Researcher: The target is ClpS, the bacterial adapter protein of the ATP-dependent Clp protease: MPATPPTPADPRHDAQVAVEDRTRAERPRRWKVVLHNDDYTTMAFVVHVLVTHFDKSPAEATHVMLQVHHKGSGVAGVYPRDVAETKVADVTAEARANEMPLKVTAEAE

The starting design is an 85-residue minibinder: DRERRRRRELEEIAQFVIYIMREAKENGDEDALEELREIMKYIIEVFVDELEDDLIAEILEHYDPDDREEALEKIRRKIRRRRRQ

Predicted complex (target, then binder):
Amino acid sequence: MPATPPTPADPRHDAQVAVEDRTRAERPRRWKVVLHNDDYTTMAFVVHVLVTHFDKSPAEATHVMLQVHHKGSGVAGVYPRDVAETKVADVTAEARANEMPLKVTAEAE
Amino acid sequence: DRERRRRRELEEIAQFVIYIMREAKENGDEDALEELREIMKYIIEVFVDELEDDLIAEILEHYDPDDREEALEKIRRKIRRRRRQ
Repeated sequence: MPATPPTPADPRHDAQVAVEDRTRAERPRRWKVVLHNDDYTTMAFVVHVLVTHFDKSPAEATHVMLQVHHKGSGVAGVYPRDVAETKVADVTAEARANEMPLKVTAEAE
Repeated sequence: DRERRRRRELEEIAQFVIYIMREAKENGDEDALEELREIMKYIIEVFVDELEDDLIAEILEHYDPDDREEALEKIRRKIRRRRRQ
């Protein structure tokens, strides 16, 4: 995997910059991935999901989980739309494989 | 019942928080300690009525002395209000 940034004078760099210019004018909106409280998904499972899918530390994951429990929902992370939708699908699949009814949504920021 | 199960889960979470607080202290992880102090305050502020007294006391042992005294005063006020009701 390349560890160095592209050289500015490289013709492929110039073409890549031009592509990025076109996409900058319509920057993708950010999407929240939201976990929703229910009576059956365990608190430990929610912490596990936050650590393994959302790269939270154990402390951060516990804080978000407590907010889900107390306030009804909590934000697991904010991502471009396609990443947020993938997170929803992956977390939902794992929840169902563990017989947890956890509701996960992607919501425009 | 469902409510009793949730209380047991909260107690397990509180014990987990105490565990990672001890590890953060041993490792000198100052960023984790700051975050864990906020989480412990949140647990007491919101969930004190759902936790066993021994566990509350253990959480409070990790508070600075001034924060501990403030937290104890808030807990005593909550207990007094409940006894009047």

Where do they meet?

Modeller: Binder helix 1 runs from the target's loop at D38 to T42, past M43 and M65, to P58. Binder helix 2 lies along target A59, H63, L66 and H70. All structures and binding changes here come from a computational model of the interface, not from measurement.

Researcher: Take E to P at position 52, a binder loop residue with no steady target contact. How would that change the interaction?

Modeller: It is predicted to strengthen it. P52 makes no steady contact either, so contacts don't explain the gain, though proline may stiffen the loop after helix 2. This candidate becomes the parent sequence.

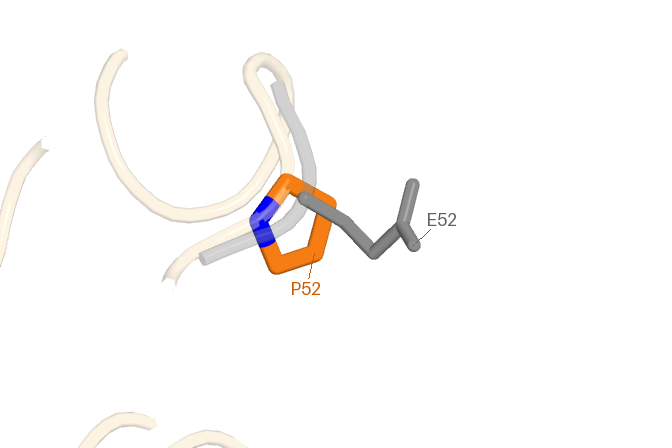
E to P at position 52, with no target residue near enough to draw; in close-ups, old side chains are gray, new ones orange and target residues blue. Each close-up shows one of several predicted models, with close polar atoms joined by dashes; the description keeps to bonds found in a majority of the models.

Researcher: Binder R5 hydrogen-bonds to the backbone of target D39, while binder E35 rests against target A59 and E60 and bonds to the E60 backbone. Can R to N at position 5, with E to S at position 35, out-bind the parent sequence?

Modeller: No, it falls far short in the prediction. Neither new residue keeps a steady contact. Both are probably too short to reach, but their effects can't be separated.

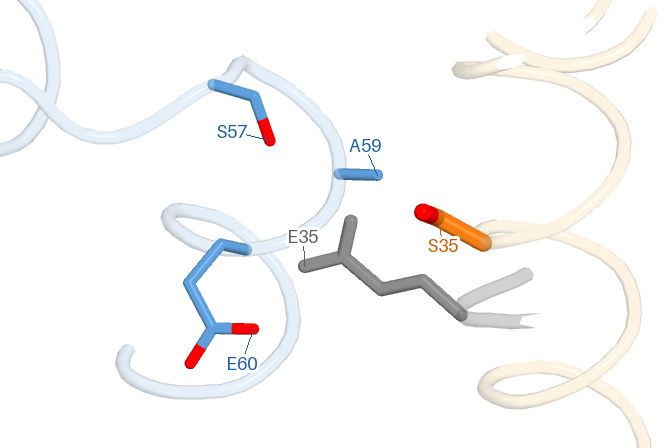
E to S at position 35, with target S57, A59 and E60.

Researcher: Binder R6 hydrogen-bonds to the backbone of target D38 and T41, and binder I39 sits against target A59 and H63. Could R to H at position 6, with I to M at position 39, cost some grip?

Modeller: Yes, the predicted grip loosens greatly. H6 only grazes target M43 and H69. M39 adds target T62 and L66 to its contacts, while binder E35 leaves A59. Losing arginine's backbone bonds is a plausible cause, though methionine may contribute.

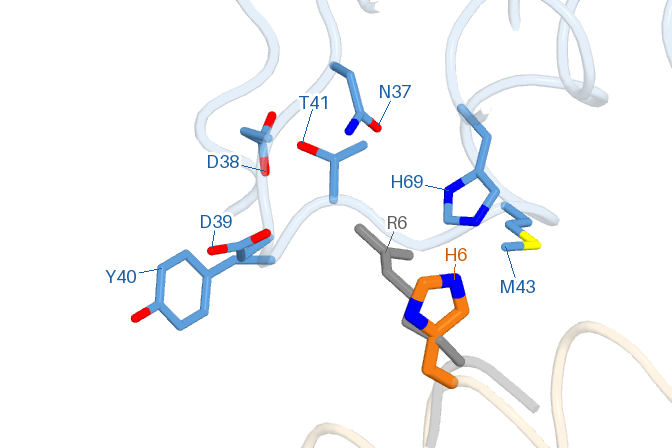
R to H at position 6, with target N37 to T41, M43 and H69.

Researcher: I'm deciding whether to order V to A at position 46, where the binder's valine meets target H70. Does it bind better or worse?

Modeller: Worse; predicted binding drops. A46 still touches H70, and binder Y42 now packs there too, but binder R6 loses its bond to target T41. Alanine probably covers the histidine ring less well.

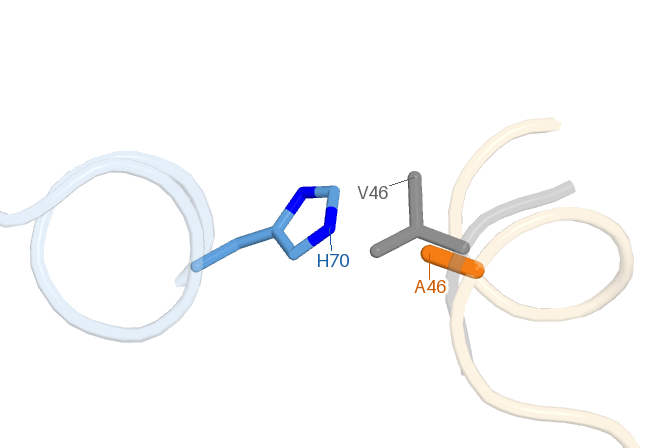
V to A at position 46, with target H70.

Researcher: Consider R to F at position 5, R to Y at position 6 and E to A at position 50. The arginines bond to the target loop's backbone, and E50 has no steady contact. Would you keep this candidate or drop it?

Modeller: Drop it; predicted binding suffers badly, and the model cannot place the binder reliably. Aromatic rings are unlikely to reproduce arginine's hydrogen bonds, but no single change can be blamed.

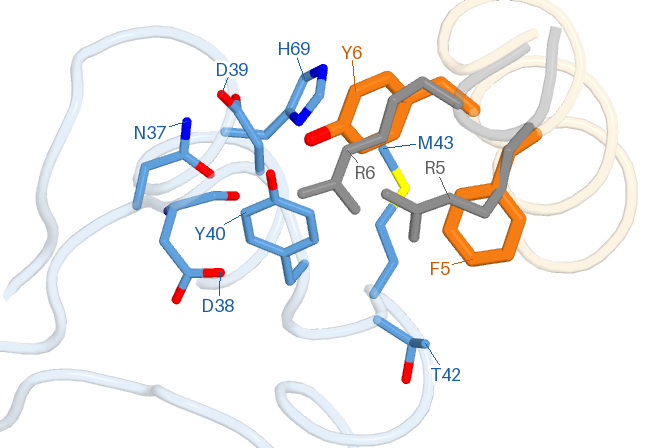
R to Y at position 6 and R to F at position 5, with target N37 to Y40, T42, M43 and H69.

Researcher: Binder Y42 lies against target H63 and L66 and hydrogen-bonds to H70. V46 also touches H70, while E50 has no steady partner. Evaluate Y to K at position 42, V to F at position 46 and E to I at position 50 together.

Modeller: Predicted affinity decreases sharply, with no dependable binding geometry. Losing tyrosine's ring and hydroxyl could be responsible, but the combination gives no verdict on any one change.

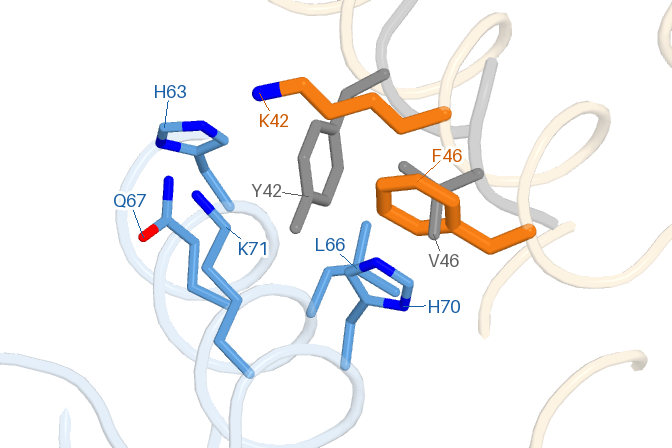
Y to K at position 42 and V to F at position 46, with target H63, L66, Q67, H70 and K71.

Researcher: Binder I13 nestles against target M43 and M65. How would I to L at position 13 change the interaction?

Modeller: It would weaken it greatly, according to the model, which finds no convincing arrangement. Leucine is equally large and hydrophobic but branches farther from the backbone, so the fit against these methionines probably depends on shape.

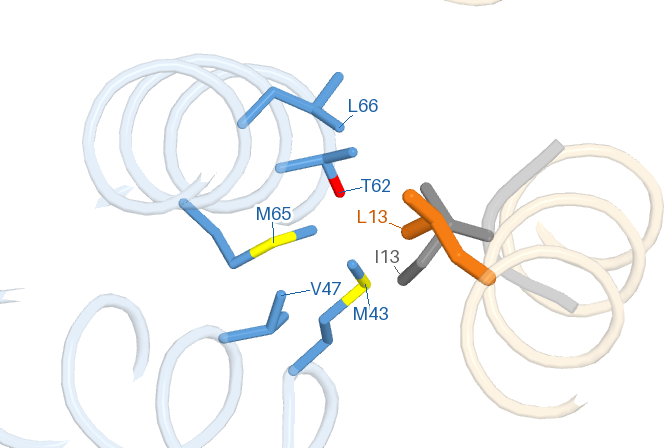
I to L at position 13, with target M43, V47, T62, M65 and L66.

Researcher: Can V to P at position 46, replacing the valine against target H70, out-bind the parent sequence?

Modeller: No, it is predicted to fall far short, and its placement is uncertain. Proline lacks the backbone NH that a helix uses for hydrogen bonding, so it likely distorts helix 2 where that helix faces the target.

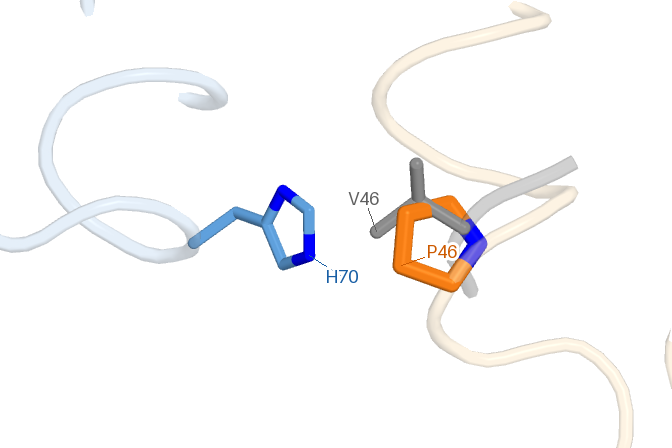
V to P at position 46, laid onto the parent sequence's pose, with target H70.

Researcher: Could R to L at position 6 alone cost some grip? That is the arginine bonded to the backbone of target D38 and T41.

Modeller: Yes, the computed grip loosens severely, and no trustworthy complex emerges. Leucine's side chain cannot donate hydrogen bonds. With this change isolated, the likely lesson is that the loop's backbone oxygens need arginine's long reach and donor groups.

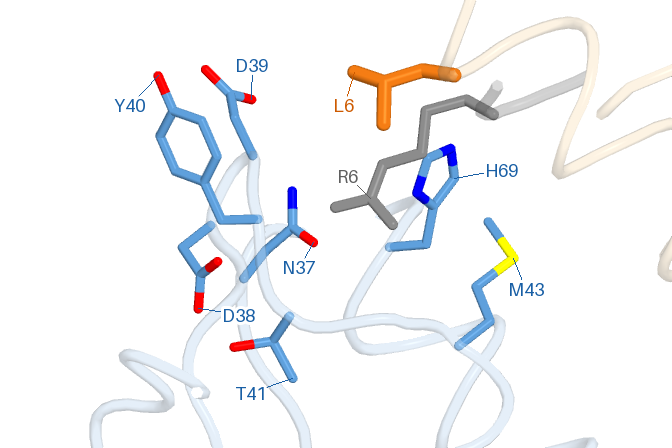
R to L at position 6, with target N37 to T41, M43 and H69.

Researcher: Binder E9 lies against target T42 and M43 and hydrogen-bonds to the M43 backbone. If I order E to Q at position 9, should I expect better or worse binding?

Modeller: Much worse; predicted binding drops, and the model settles on no reliable orientation. The exposed backbone NH near the start of a target helix probably prefers a charged carboxylate to a neutral amide.

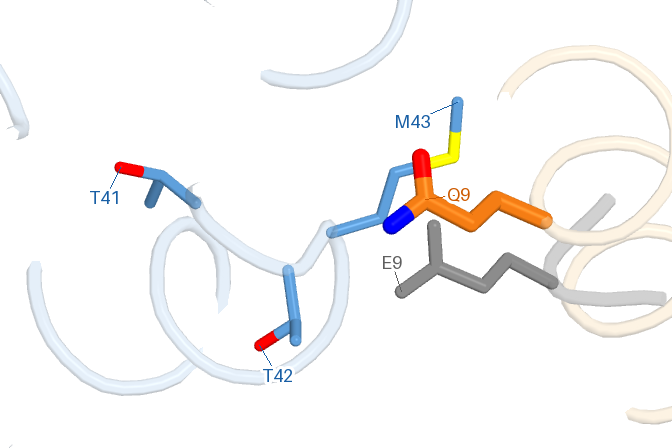
E to Q at position 9, with target T41, T42 and M43.

Researcher: Binder E35 touches target A59 and E60 and bonds to the E60 backbone, with the negative charges close together. Would you keep or drop E to R at position 35?

Modeller: Either way; predicted binding hardly shifts, so the parent sequence stays. R35 only brushes A59, E60 and H63. Relief from charge repulsion may be offset by the lost packing and hydrogen bond.

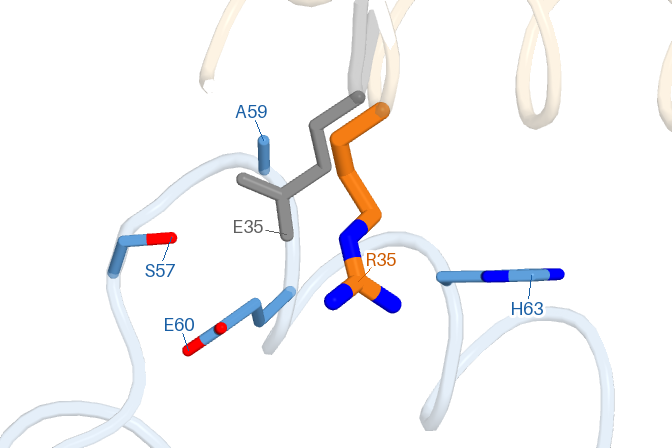
E to R at position 35, with target S57, A59, E60 and H63.

Researcher: Evaluate R to K at position 2, E to Q at position 35 and V to F at position 46. Binder R2 forms a salt bridge with target D39, E35 sits against target A59 and E60, and V46 meets target H70.

Modeller: Predicted affinity increases, and this becomes the parent sequence. K2 touches D39, without the salt bridge in this structure. Q35 keeps the packing, loses the backbone bond and removes the charge clash. F46 offers H70 a broad ring. Those last features may help, but the credit belongs to the set.

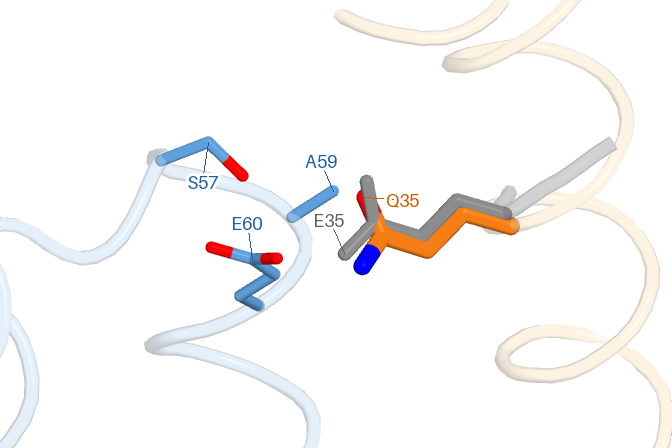
E to Q at position 35, with target S57, A59 and E60.

Researcher: Binder E34, on helix 2, has no steady target contact. How would E to R at position 34 change the interaction?

Modeller: It likely wouldn't change it, by the prediction. R34 finds no steady partner either, although binder Y42 gains packing against target H70. Charge here probably matters little, and the parent sequence keeps E34.

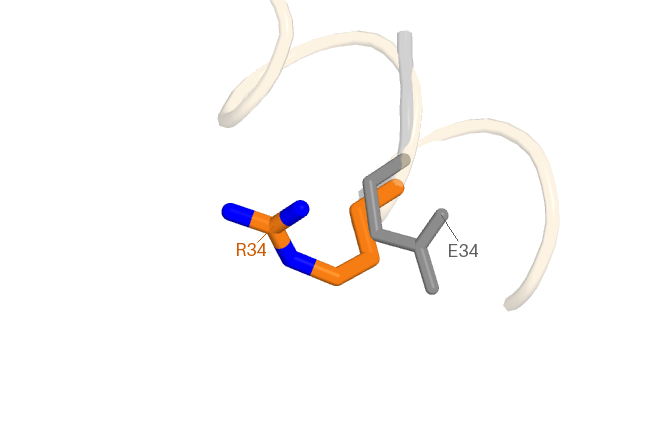
E to R at position 34, with no target residue near enough to draw.

Researcher: Binder R6 bonds to the target loop and touches D39 and H69, while binder F46 rests on target H70. Can R to N at position 6, with F to G at position 46, out-bind the parent sequence?

Modeller: No, it falls well short in the model. N6 retains only the H69 contact, G46 scarcely reaches H70, and binder Y42 loses its hydrogen bond to H70. Shortening both residues likely weakens both helices' hold, in unknown shares.

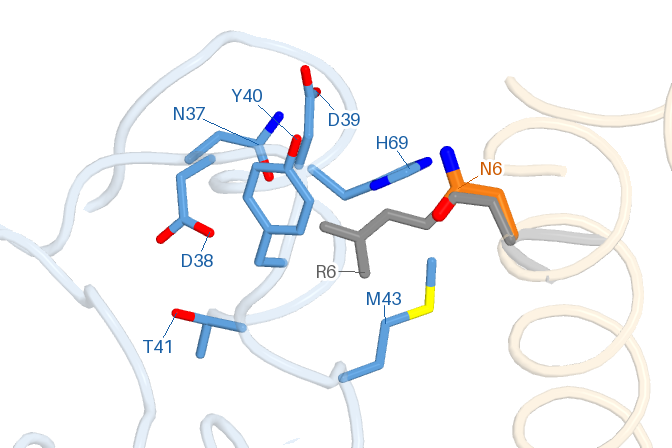
R to N at position 6, with target N37 to T41, M43 and H69.

Researcher: Binder K2 touches target D39, R5 now bonds to the backbone of target Y40, and R6 to that of D38 and T41. Could K to V at position 2, R to F at position 5 and R to T at position 6 cost some grip?

Modeller: Yes, the predicted grip loosens drastically, leaving no credible docking. Together these changes strip away the long, positive side chains facing an acidic loop, which probably explains it.

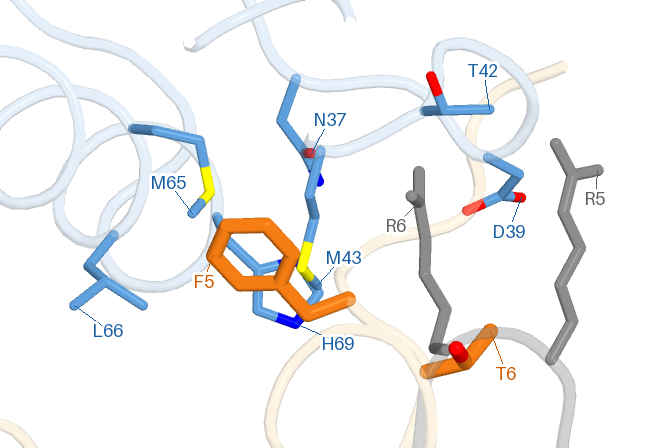
R to T at position 6 and R to F at position 5, laid onto the parent sequence's pose, with target residues including N37, D39, M43 and H69.

Researcher: In the present parent sequence, binder E9 still touches target T42 and M43 and bonds to the M43 backbone. Would an order for E to Q at position 9 give a better or worse binder here?

Modeller: Far worse; predicted binding drops again. Q9 bonds to the T41 backbone instead and touches M43 and H69. Binder Y42 gains packing on target H70, but binder R6 loses its loop bonds and its D39 contact. Glutamine can donate a hydrogen bond, so it may compete with R6 for the loop.

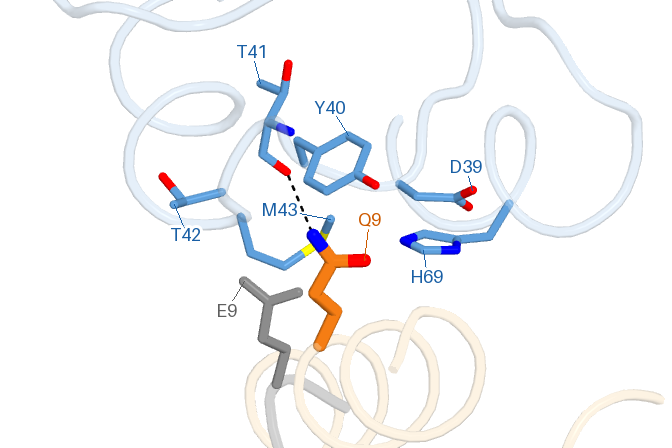
E to Q at position 9, with target D39 to M43 and H69.

Researcher: Binder I20 touches target P58 and A59, while binder E73, on helix 4, has no steady contact. Would you keep or drop I to L at position 20 with E to R at position 73?

Modeller: Keep it; predicted binding improves. L20 touches only P58, and R73 has no steady partner, so contacts don't explain the gain. Leucine's helix preference or the altered overall charge might contribute, but neither change is isolated.

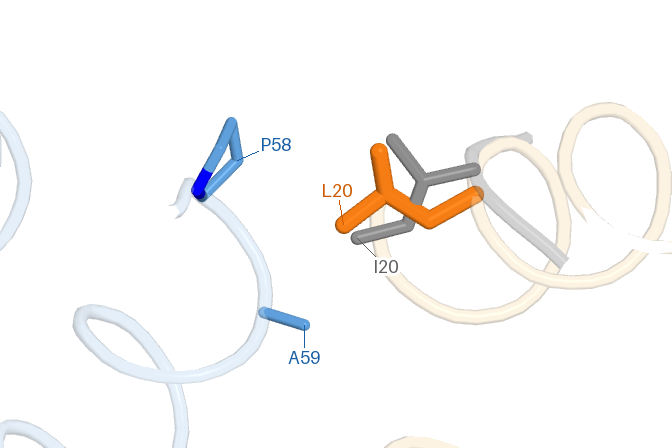
I to L at position 20, with target P58 and A59.

Researcher: Which design comes out best overall?

Modeller: That last candidate, which carries K2, L20, Q35, F46, P52 and R73. It is predicted to bind far better than the start, with a confidently modelled interface. Its sequence is: DKERRRRRELEEIAQFVIYLMREAKENGDEDALEQLREIMKYIIEFFVDELPDDLIAEILEHYDPDDREEALRKIRRKIRRRRRQ

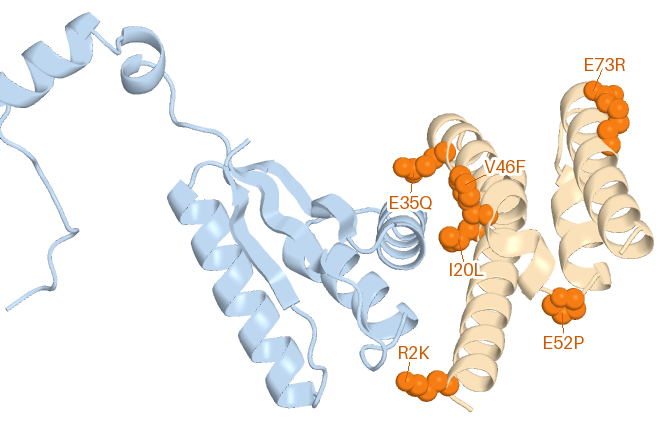
The final complex, with the target pale blue, the binder pale orange and side chains that differ from the start as orange spheres.

Researcher: What does this target want from a binder?

Modeller: The predictions favor a precise polar anchor on helix 1. Binder R6 bonds to the backbone of target D38 and T41, and E9 to that of M43. Positive residues at 2 and 5 support them, with K2 forming a salt bridge to target D39 in the final structure.

Beside that anchor, they favor close hydrophobic packing: binder I13 against target M43 and M65, F16 and L20 against P58, L36 and I39 against A59, and I43 against L66. Aromatic Y42, F46 and F47 gather around target H70, and neutral Q35 sits beside target E60. Several of these positions are never varied alone, so their case rests mainly on modelled contacts.

The predictions argue against replacing R6, neutralizing E9, swapping I13 even for leucine, or putting a tiny residue or proline at position 46.